Interviewer: The target is CGI121, a subunit of the EKC/KEOPS complex, from Pneumocystis.

Target sequence: MHTFKLPNYPSEQVHIALYINIKNLQYIKNLVVSGNLGFQCAFIDASTIISFYQILAAVHNSIRNCKENELRTKNIYSEIIYSLSSTLSIIDAFEKFGITNKTENLIVIKIGGKKEQVENDLKKIINGTEIEPNDSNIEKIRDMIKIYKVKNIY

Starting minibinder sequence: MKEEELFFELMHRLSPKSAVALINIFVEVGGKMNKEKLLEVFKKALKKFEKEGKKNDAEIVKSFIKKLKE

All structures and binding effects discussed here are computed, not measured.

The first variant is F8K/H12K, in the binder's first helix. F8 rests against target Y53, L56 and A57, while H12 touches target N8, Y9 and H60, hydrogen-bonding to Y9. What do lysines do there?

Designer: Predicted binding is far weaker, and the binder has no reliable placement. Charge probably suits this largely nonpolar patch poorly, though the pair doesn't separate the two changes.

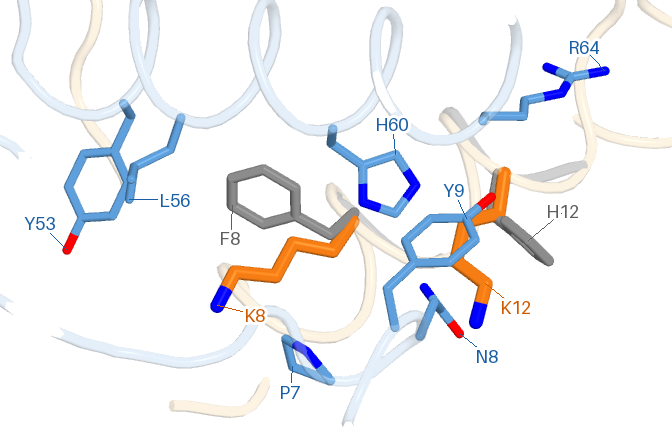
F8K/H12K laid onto the earlier pose near target Y9, Y53, L56 and H60, with old side chains gray, new ones orange and target residues blue. Dashes in these pictures mark polar contacts in a single prediction; the text counts only contacts that most of the models share.

Interviewer: E4W/H12W replaces that histidine along with E4, a first-helix residue that touches and hydrogen-bonds to target Y53. How does it fare?

Designer: It is predicted to bind far worse. No dependable arrangement emerges, so I can only suggest that tryptophans are too bulky or that the original hydrogen bonds matter.

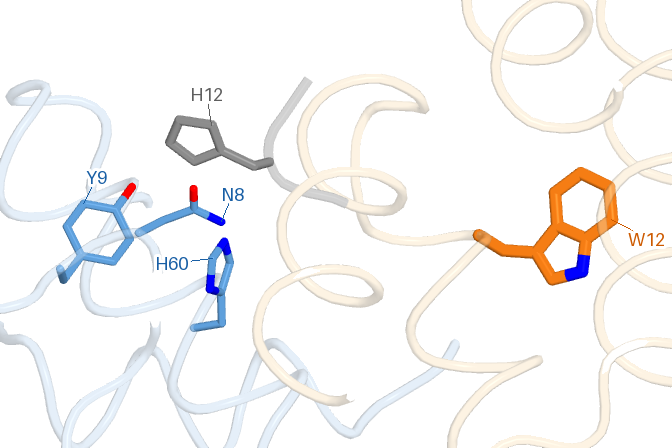
H12W laid onto the earlier pose, beside target N8, Y9 and H60.

Interviewer: What about E9M/M33I? E9, in the first helix, grazes target N8, and M33 lies against target Y53 from a loop.

Designer: The modelled interface deteriorates sharply, leaving the binder's position uncertain. Branched isoleucine may fit against the tyrosine less well than flexible methionine, but E9M could contribute too.

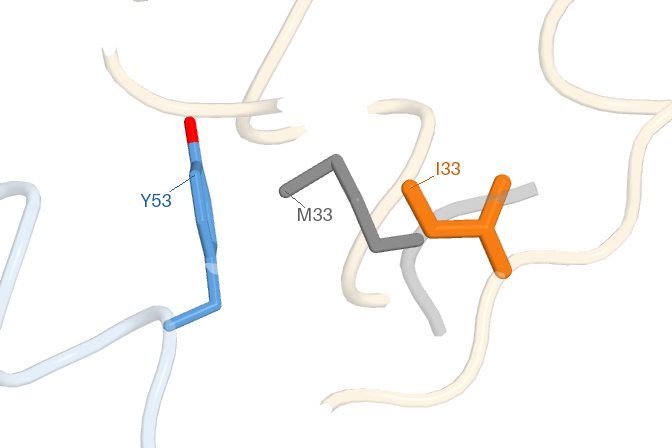
M33I beside target Y53.

Interviewer: In the binder's second helix, I23 touches target A57. What happens with I23K?

Designer: Predicted binding is far stronger, and this becomes the running best. Lysine keeps the A57 contact and hydrogen-bonds to the target backbone at S83 and S85. Its carbon chain seems to stand in for isoleucine while its amino group reaches backbone oxygens. Elsewhere, binder V20 and V27 lose contact with target S83 and I50, respectively, and binder K17 no longer sits near the like charge of target R72.

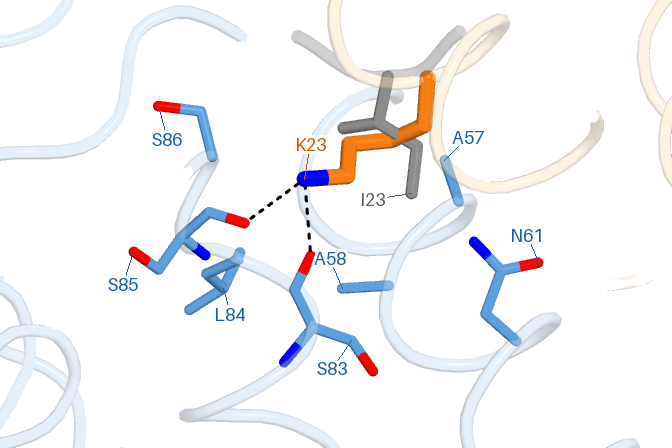
I23K among target A57, N61, S83 and S85.

Interviewer: With K23 carried forward, binder F8 touches target L6, P7, L56, A57 and H60. What does F8E do?

Designer: It is predicted to be severely damaging, with no trustworthy bound position. The likely cost is putting a carboxylate into a mostly hydrophobic pocket that the ring fills.

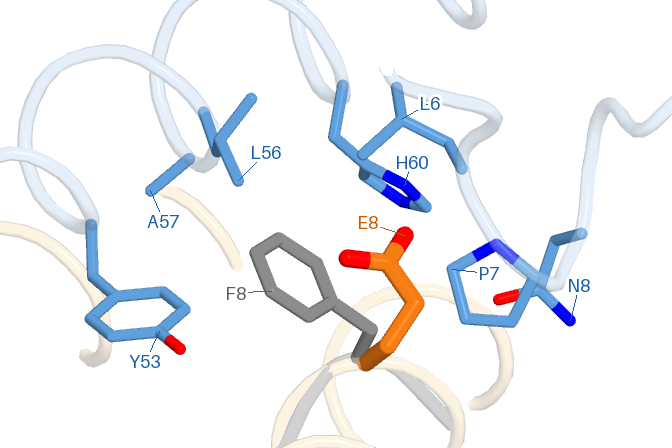
F8E laid onto the earlier pose, among target L6, P7, L56 and H60.

Interviewer: Take E28Y/M33S. E28, in the second helix, has no consistent partner on the target, and M33 leans on target Y53.

Designer: That variant is predicted to bind much worse. Neither new residue holds a steady contact, and binder E4 shifts from target Y53 toward H2 and L56. Serine is probably too short to cover Y53, although its effect isn't isolated.

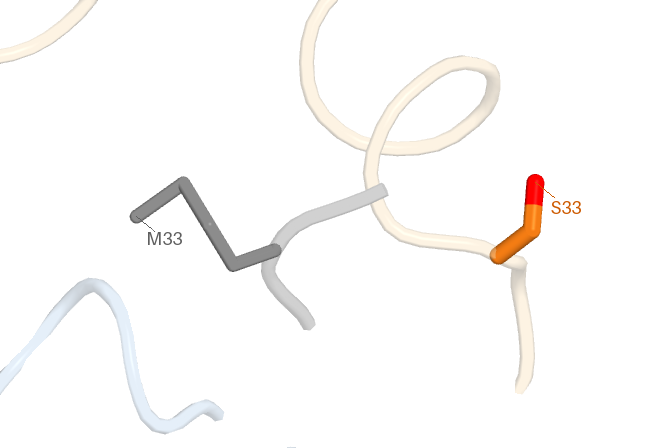
M33S with the old binder laid onto the new pose, and no target residue close enough to draw.

Interviewer: And M11L/K23F? M11, in the first helix, touches target A57 and H60 and makes a backbone hydrogen bond to target R64. K23 spans target A57, S83 and S85.

Designer: The modelled interface deteriorates greatly, and the binder sits differently. L11 has no lasting contact, and F23 only brushes target Y53. Disturbing both helices' hold around target A57 may explain the shift.

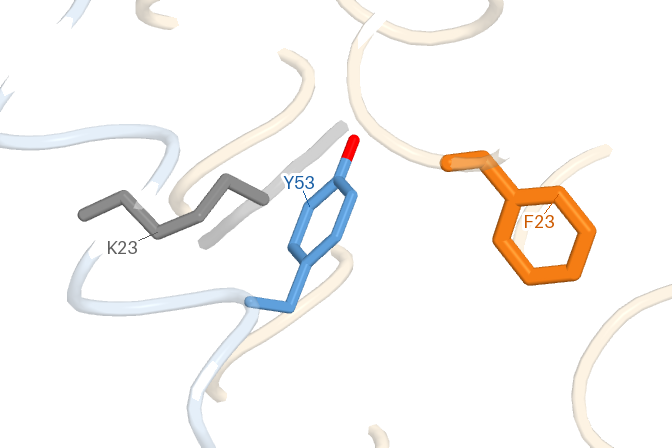
K23F near target Y53, with the old binder laid onto the new pose.

Interviewer: F8L puts leucine where the ring meets target L6, P7, L56, A57 and H60. What is the prediction?

Designer: Predicted binding is much weaker. Leucine keeps target L6, P7 and L56 but misses A57 and H60, and binder L14 and P16 lose their contacts with target R64. Hydrophobicity alone seems insufficient here, and the pocket probably needs the ring's reach and flat surface.

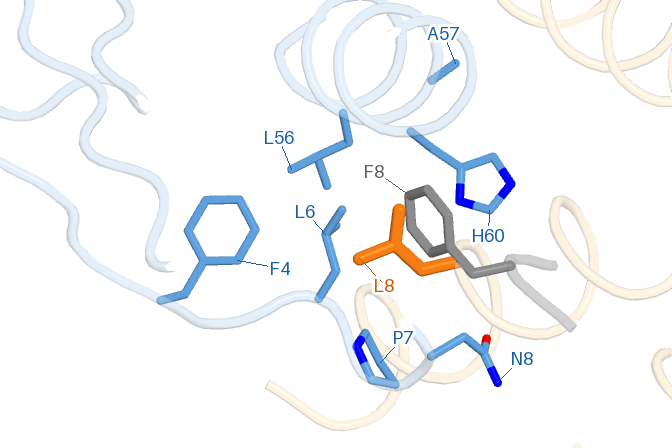
F8L among target L6, P7, L56, A57 and H60.

Interviewer: A19S/F26I changes the second helix. A19 lightly touches target N61 and R64, and F26 rests on target Y53. What follows?

Designer: The modelled interface improves, so both changes join K23 in the running best. S19 hydrogen-bonds to target N61 and R64, while I26 touches target Y53 and Q54. Binder E4 also gains a hydrogen bond to target H2, and binder F7 reaches Y53. A small hydroxyl plausibly suits those polar neighbours while isoleucine preserves nonpolar packing, but neither change can take the credit alone.

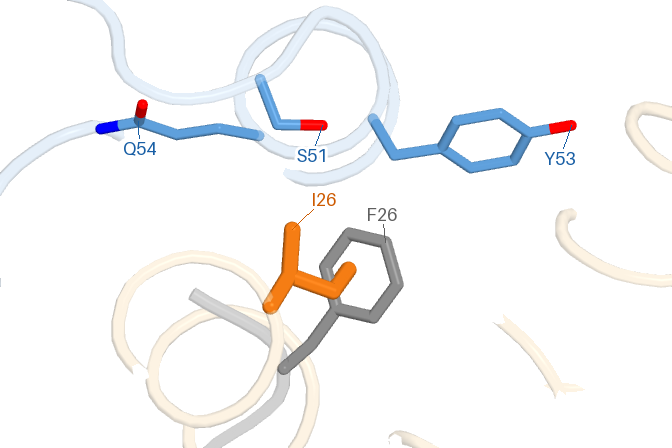
F26I beside target S51, Y53 and Q54.

Interviewer: Near the start of the first helix, E3 just skims target Y53. What about E3W?

Designer: It is predicted to be tolerated, with essentially no change, and the running best keeps E3. Tryptophan also makes only glancing contact with Y53, suggesting that this position is too peripheral to use a larger side chain.

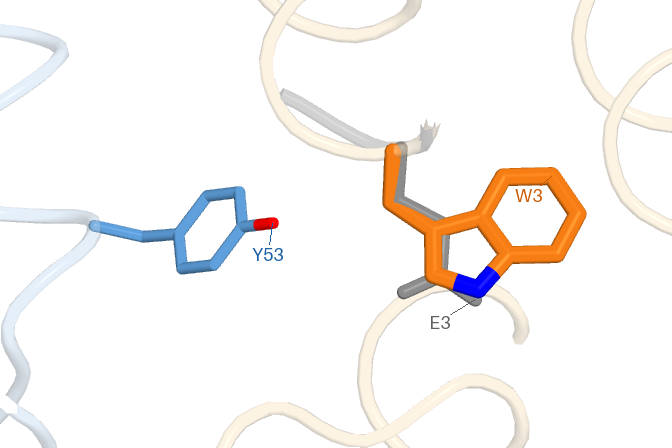
E3W beside target Y53.

Interviewer: K23I restores the starting residue where lysine touches target A57 and bonds to the S83 and S85 backbone. How does that compare?

Designer: It is predicted to bind worse. Isoleucine retains A57, and binder V20 gains contact with target S86, but the backbone bonds disappear. That supports the idea that lysine's advantage lies in its tip.

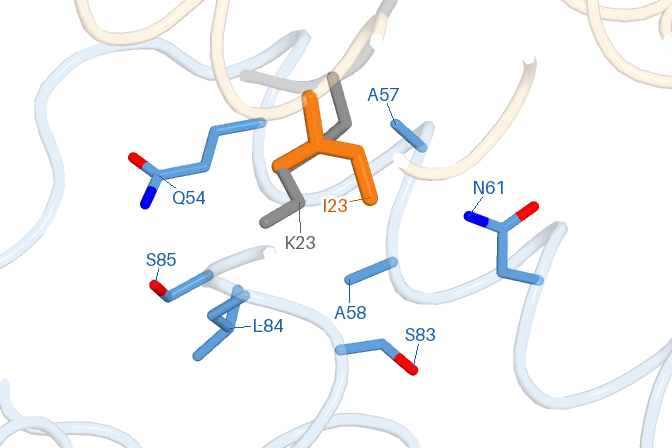
K23I among target A57, S83, L84 and S85.

Interviewer: K23W/K32H replaces the same lysine and also K32, a loop residue lying against target D135. What happens?

Designer: The pair is predicted to be highly damaging. Without a reliable placement there are no new contacts to interpret. Tryptophan probably cannot reproduce lysine's bonds, and the part played by K32H is unresolved.

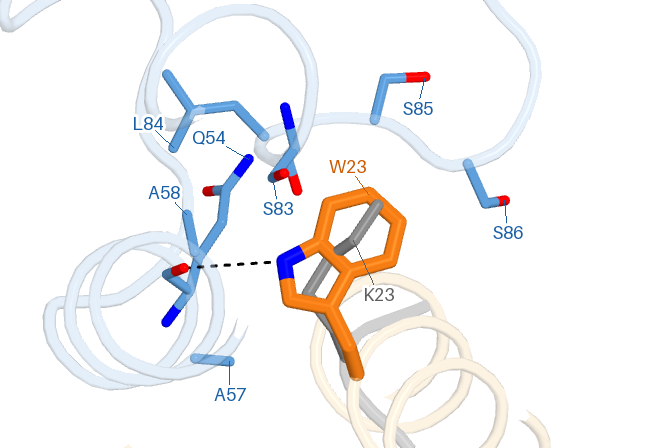
K23W among target Q54, A57, S83 and S85.

Interviewer: How about P16E/K23Y? Besides that lysine, it changes P16, which touches target R64 from the second helix.

Designer: Predicted binding is far weaker. E16 lies near target E70, where like charges may repel. Y23 contacts target Q54, A57 and L84 and hydrogen-bonds to the L84 backbone, but the S83 and S85 bonds are gone, as is binder S19's bond to target N61. Either change could be responsible.

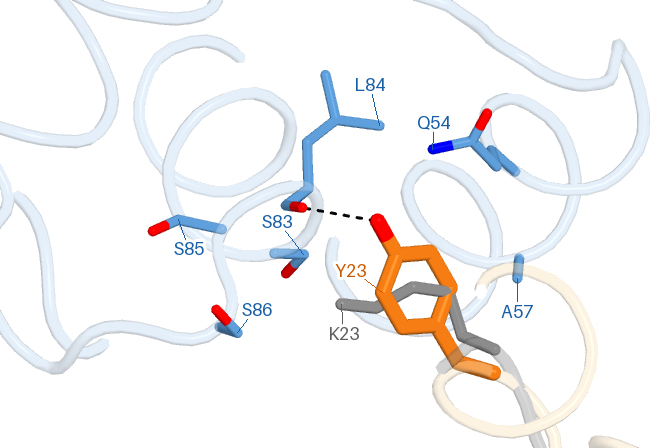
K23Y among target Q54, A57, L84 and S85.

Interviewer: What does K23F do alone, in place of lysine's contacts with target A57, S83 and S85?

Designer: The modelled interface deteriorates steeply. The ring lies against target Q54, A57, L84, S85 and S86, and binder N24 gains a hydrogen bond to S86. However, lysine's bonds vanish, and binder P16, S19 and I26 lose contacts with target R64, N61 and Q54, respectively. The ring may displace its neighbours, which could explain why it costs more than isoleucine.

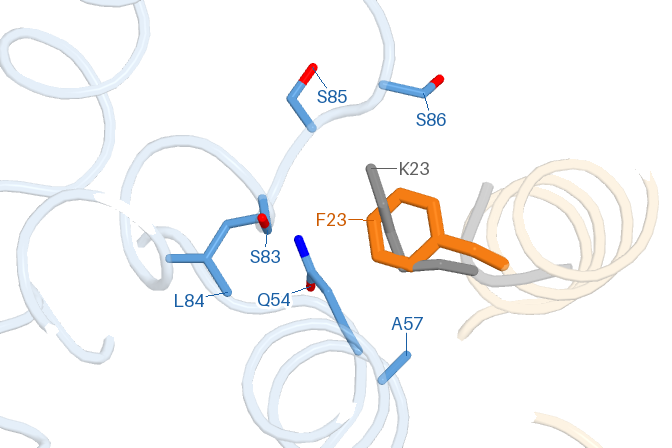
K23F among target Q54, A57, L84, S85 and S86.

Interviewer: Consider E4D/I26V. Binder E4 hydrogen-bonds to target H2, touches L56 and makes a backbone bond to Y53. Binder I26 meets target Y53 and Q54.

Designer: Together they are predicted to bind far worse. D4 keeps the backbone bond and adds another bond to Y53, but loses H2 and L56, while V26 loses Q54. Both changes preserve the chemistry and shorten the side chain, so reach probably matters at one or both positions.

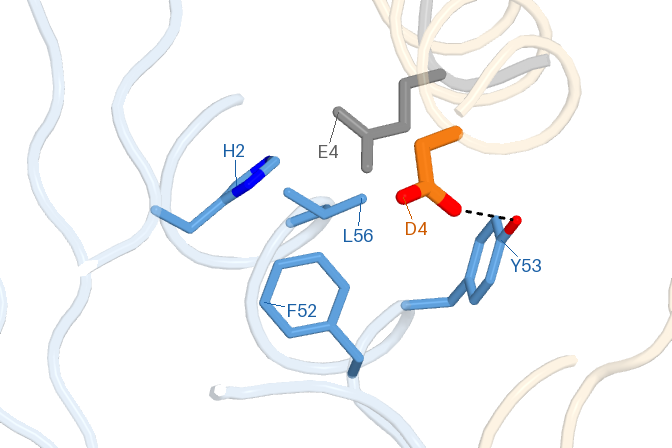
E4D among target H2, F52, Y53 and L56.

Interviewer: The binder's loop residue M33 touches target Y53 and makes a backbone hydrogen bond to target D135. What comes of M33K?

Designer: Predicted binding is much weaker. Lysine keeps both interactions, so the contacts don't explain it. One possibility is that a charge is costly in the packing around Y53.

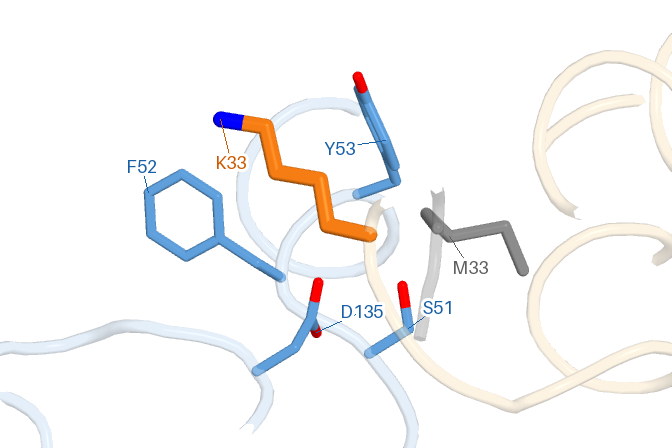
M33K beside target S51, F52, Y53 and D135.

Interviewer: And I26V/L38V? I26 contacts target Y53 and Q54, and L38 reaches the same tyrosine from the binder's third helix.

Designer: This is predicted to be very damaging. Both valines still touch Y53, but the Q54 contact goes, and binder E4, F7 and P16 lose their links to target H2, L56 and R64, respectively. Smaller side chains may loosen the packing that holds the helices in position.

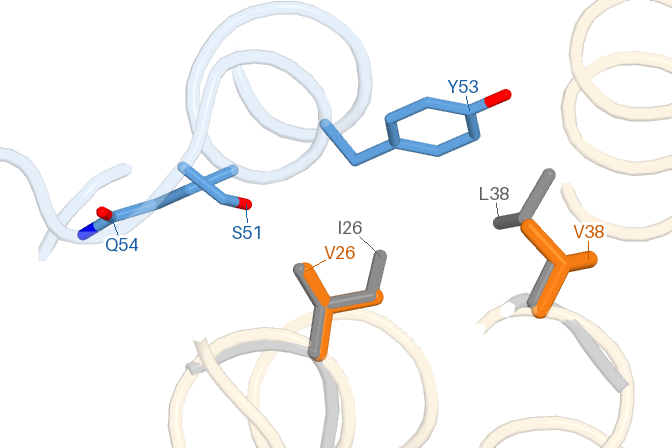
I26V/L38V beside target S51, Y53 and Q54.

Interviewer: V27, in the second helix, sits against target Q54. How does V27Y fare?

Designer: The modelled interface deteriorates. Tyrosine keeps Q54, adds target I50 and hydrogen-bonds to target K96, so the contacts offer no clear cause. Accommodating the larger ring may cost more than those additions return.

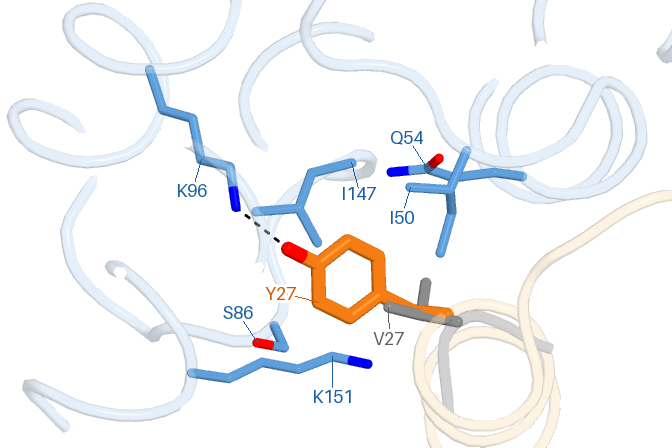
V27Y among target I50, Q54 and K96.

Interviewer: In the first helix, E5 touches target P7, and F7 lies across target Y53, L56 and A57. What does E5Y/F7L do?

Designer: It is predicted to bind worse. Y5 keeps P7, but L7 retains only Y53. Target R64 loses its bond to binder S19 while gaining backbone bonds from binder M11 and L14. Reduced coverage at position 7 is a plausible cause, though E5Y may contribute.

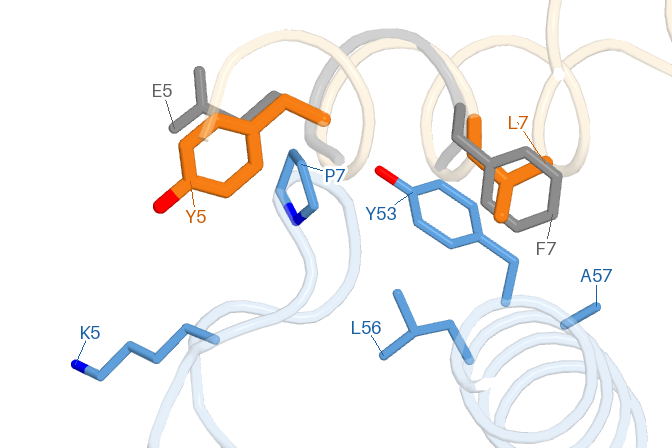
E5Y/F7L beside target P7, Y53, L56 and A57.

Interviewer: Which design is best overall?

Designer: The one carrying A19S/I23K/F26I, which is predicted to bind far better than the start and has a confidently modelled interface.

Its sequence: MKEEELFFELMHRLSPKSSVALKNIIVEVGGKMNKEKLLEVFKKALKKFEKEGKKNDAEIVKSFIKKLKE

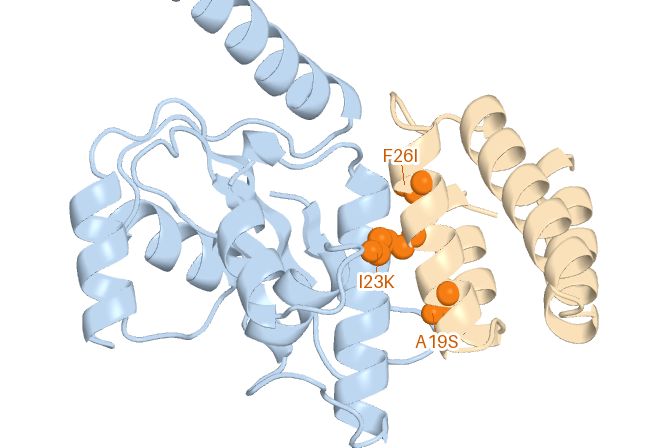
The whole final complex, with the target pale blue, the binder pale orange and the A19S/I23K/F26I side chains as orange spheres.

Interviewer: What does this target want from a binder?

Designer: The predictions favor a hydrophobic centre bordered by well-placed hydrogen bonds. The clearest preferences on the binder are lysine at 23, crossing target A57 to the S83 and S85 backbone; phenylalanine at 8, filling the pocket of target F4, L6, P7, L56 and H60; and methionine at 33, against target Y53.

With less certainty, since the changes come in pairs, they favor binder F7, I26 and L38 as substantial nonpolar side chains around target Y53, and binder M11 over target A57 and H60. The same caution applies to a small hydroxyl at 19 for target N61 and R64, and a glutamate at 4 long enough to reach target H2.

They disfavor a charge or a smaller aliphatic residue at binder position 8, aromatics or isoleucine at 23, lysine at 33, tyrosine at 27, and shortening the final design's side chains around target Y53.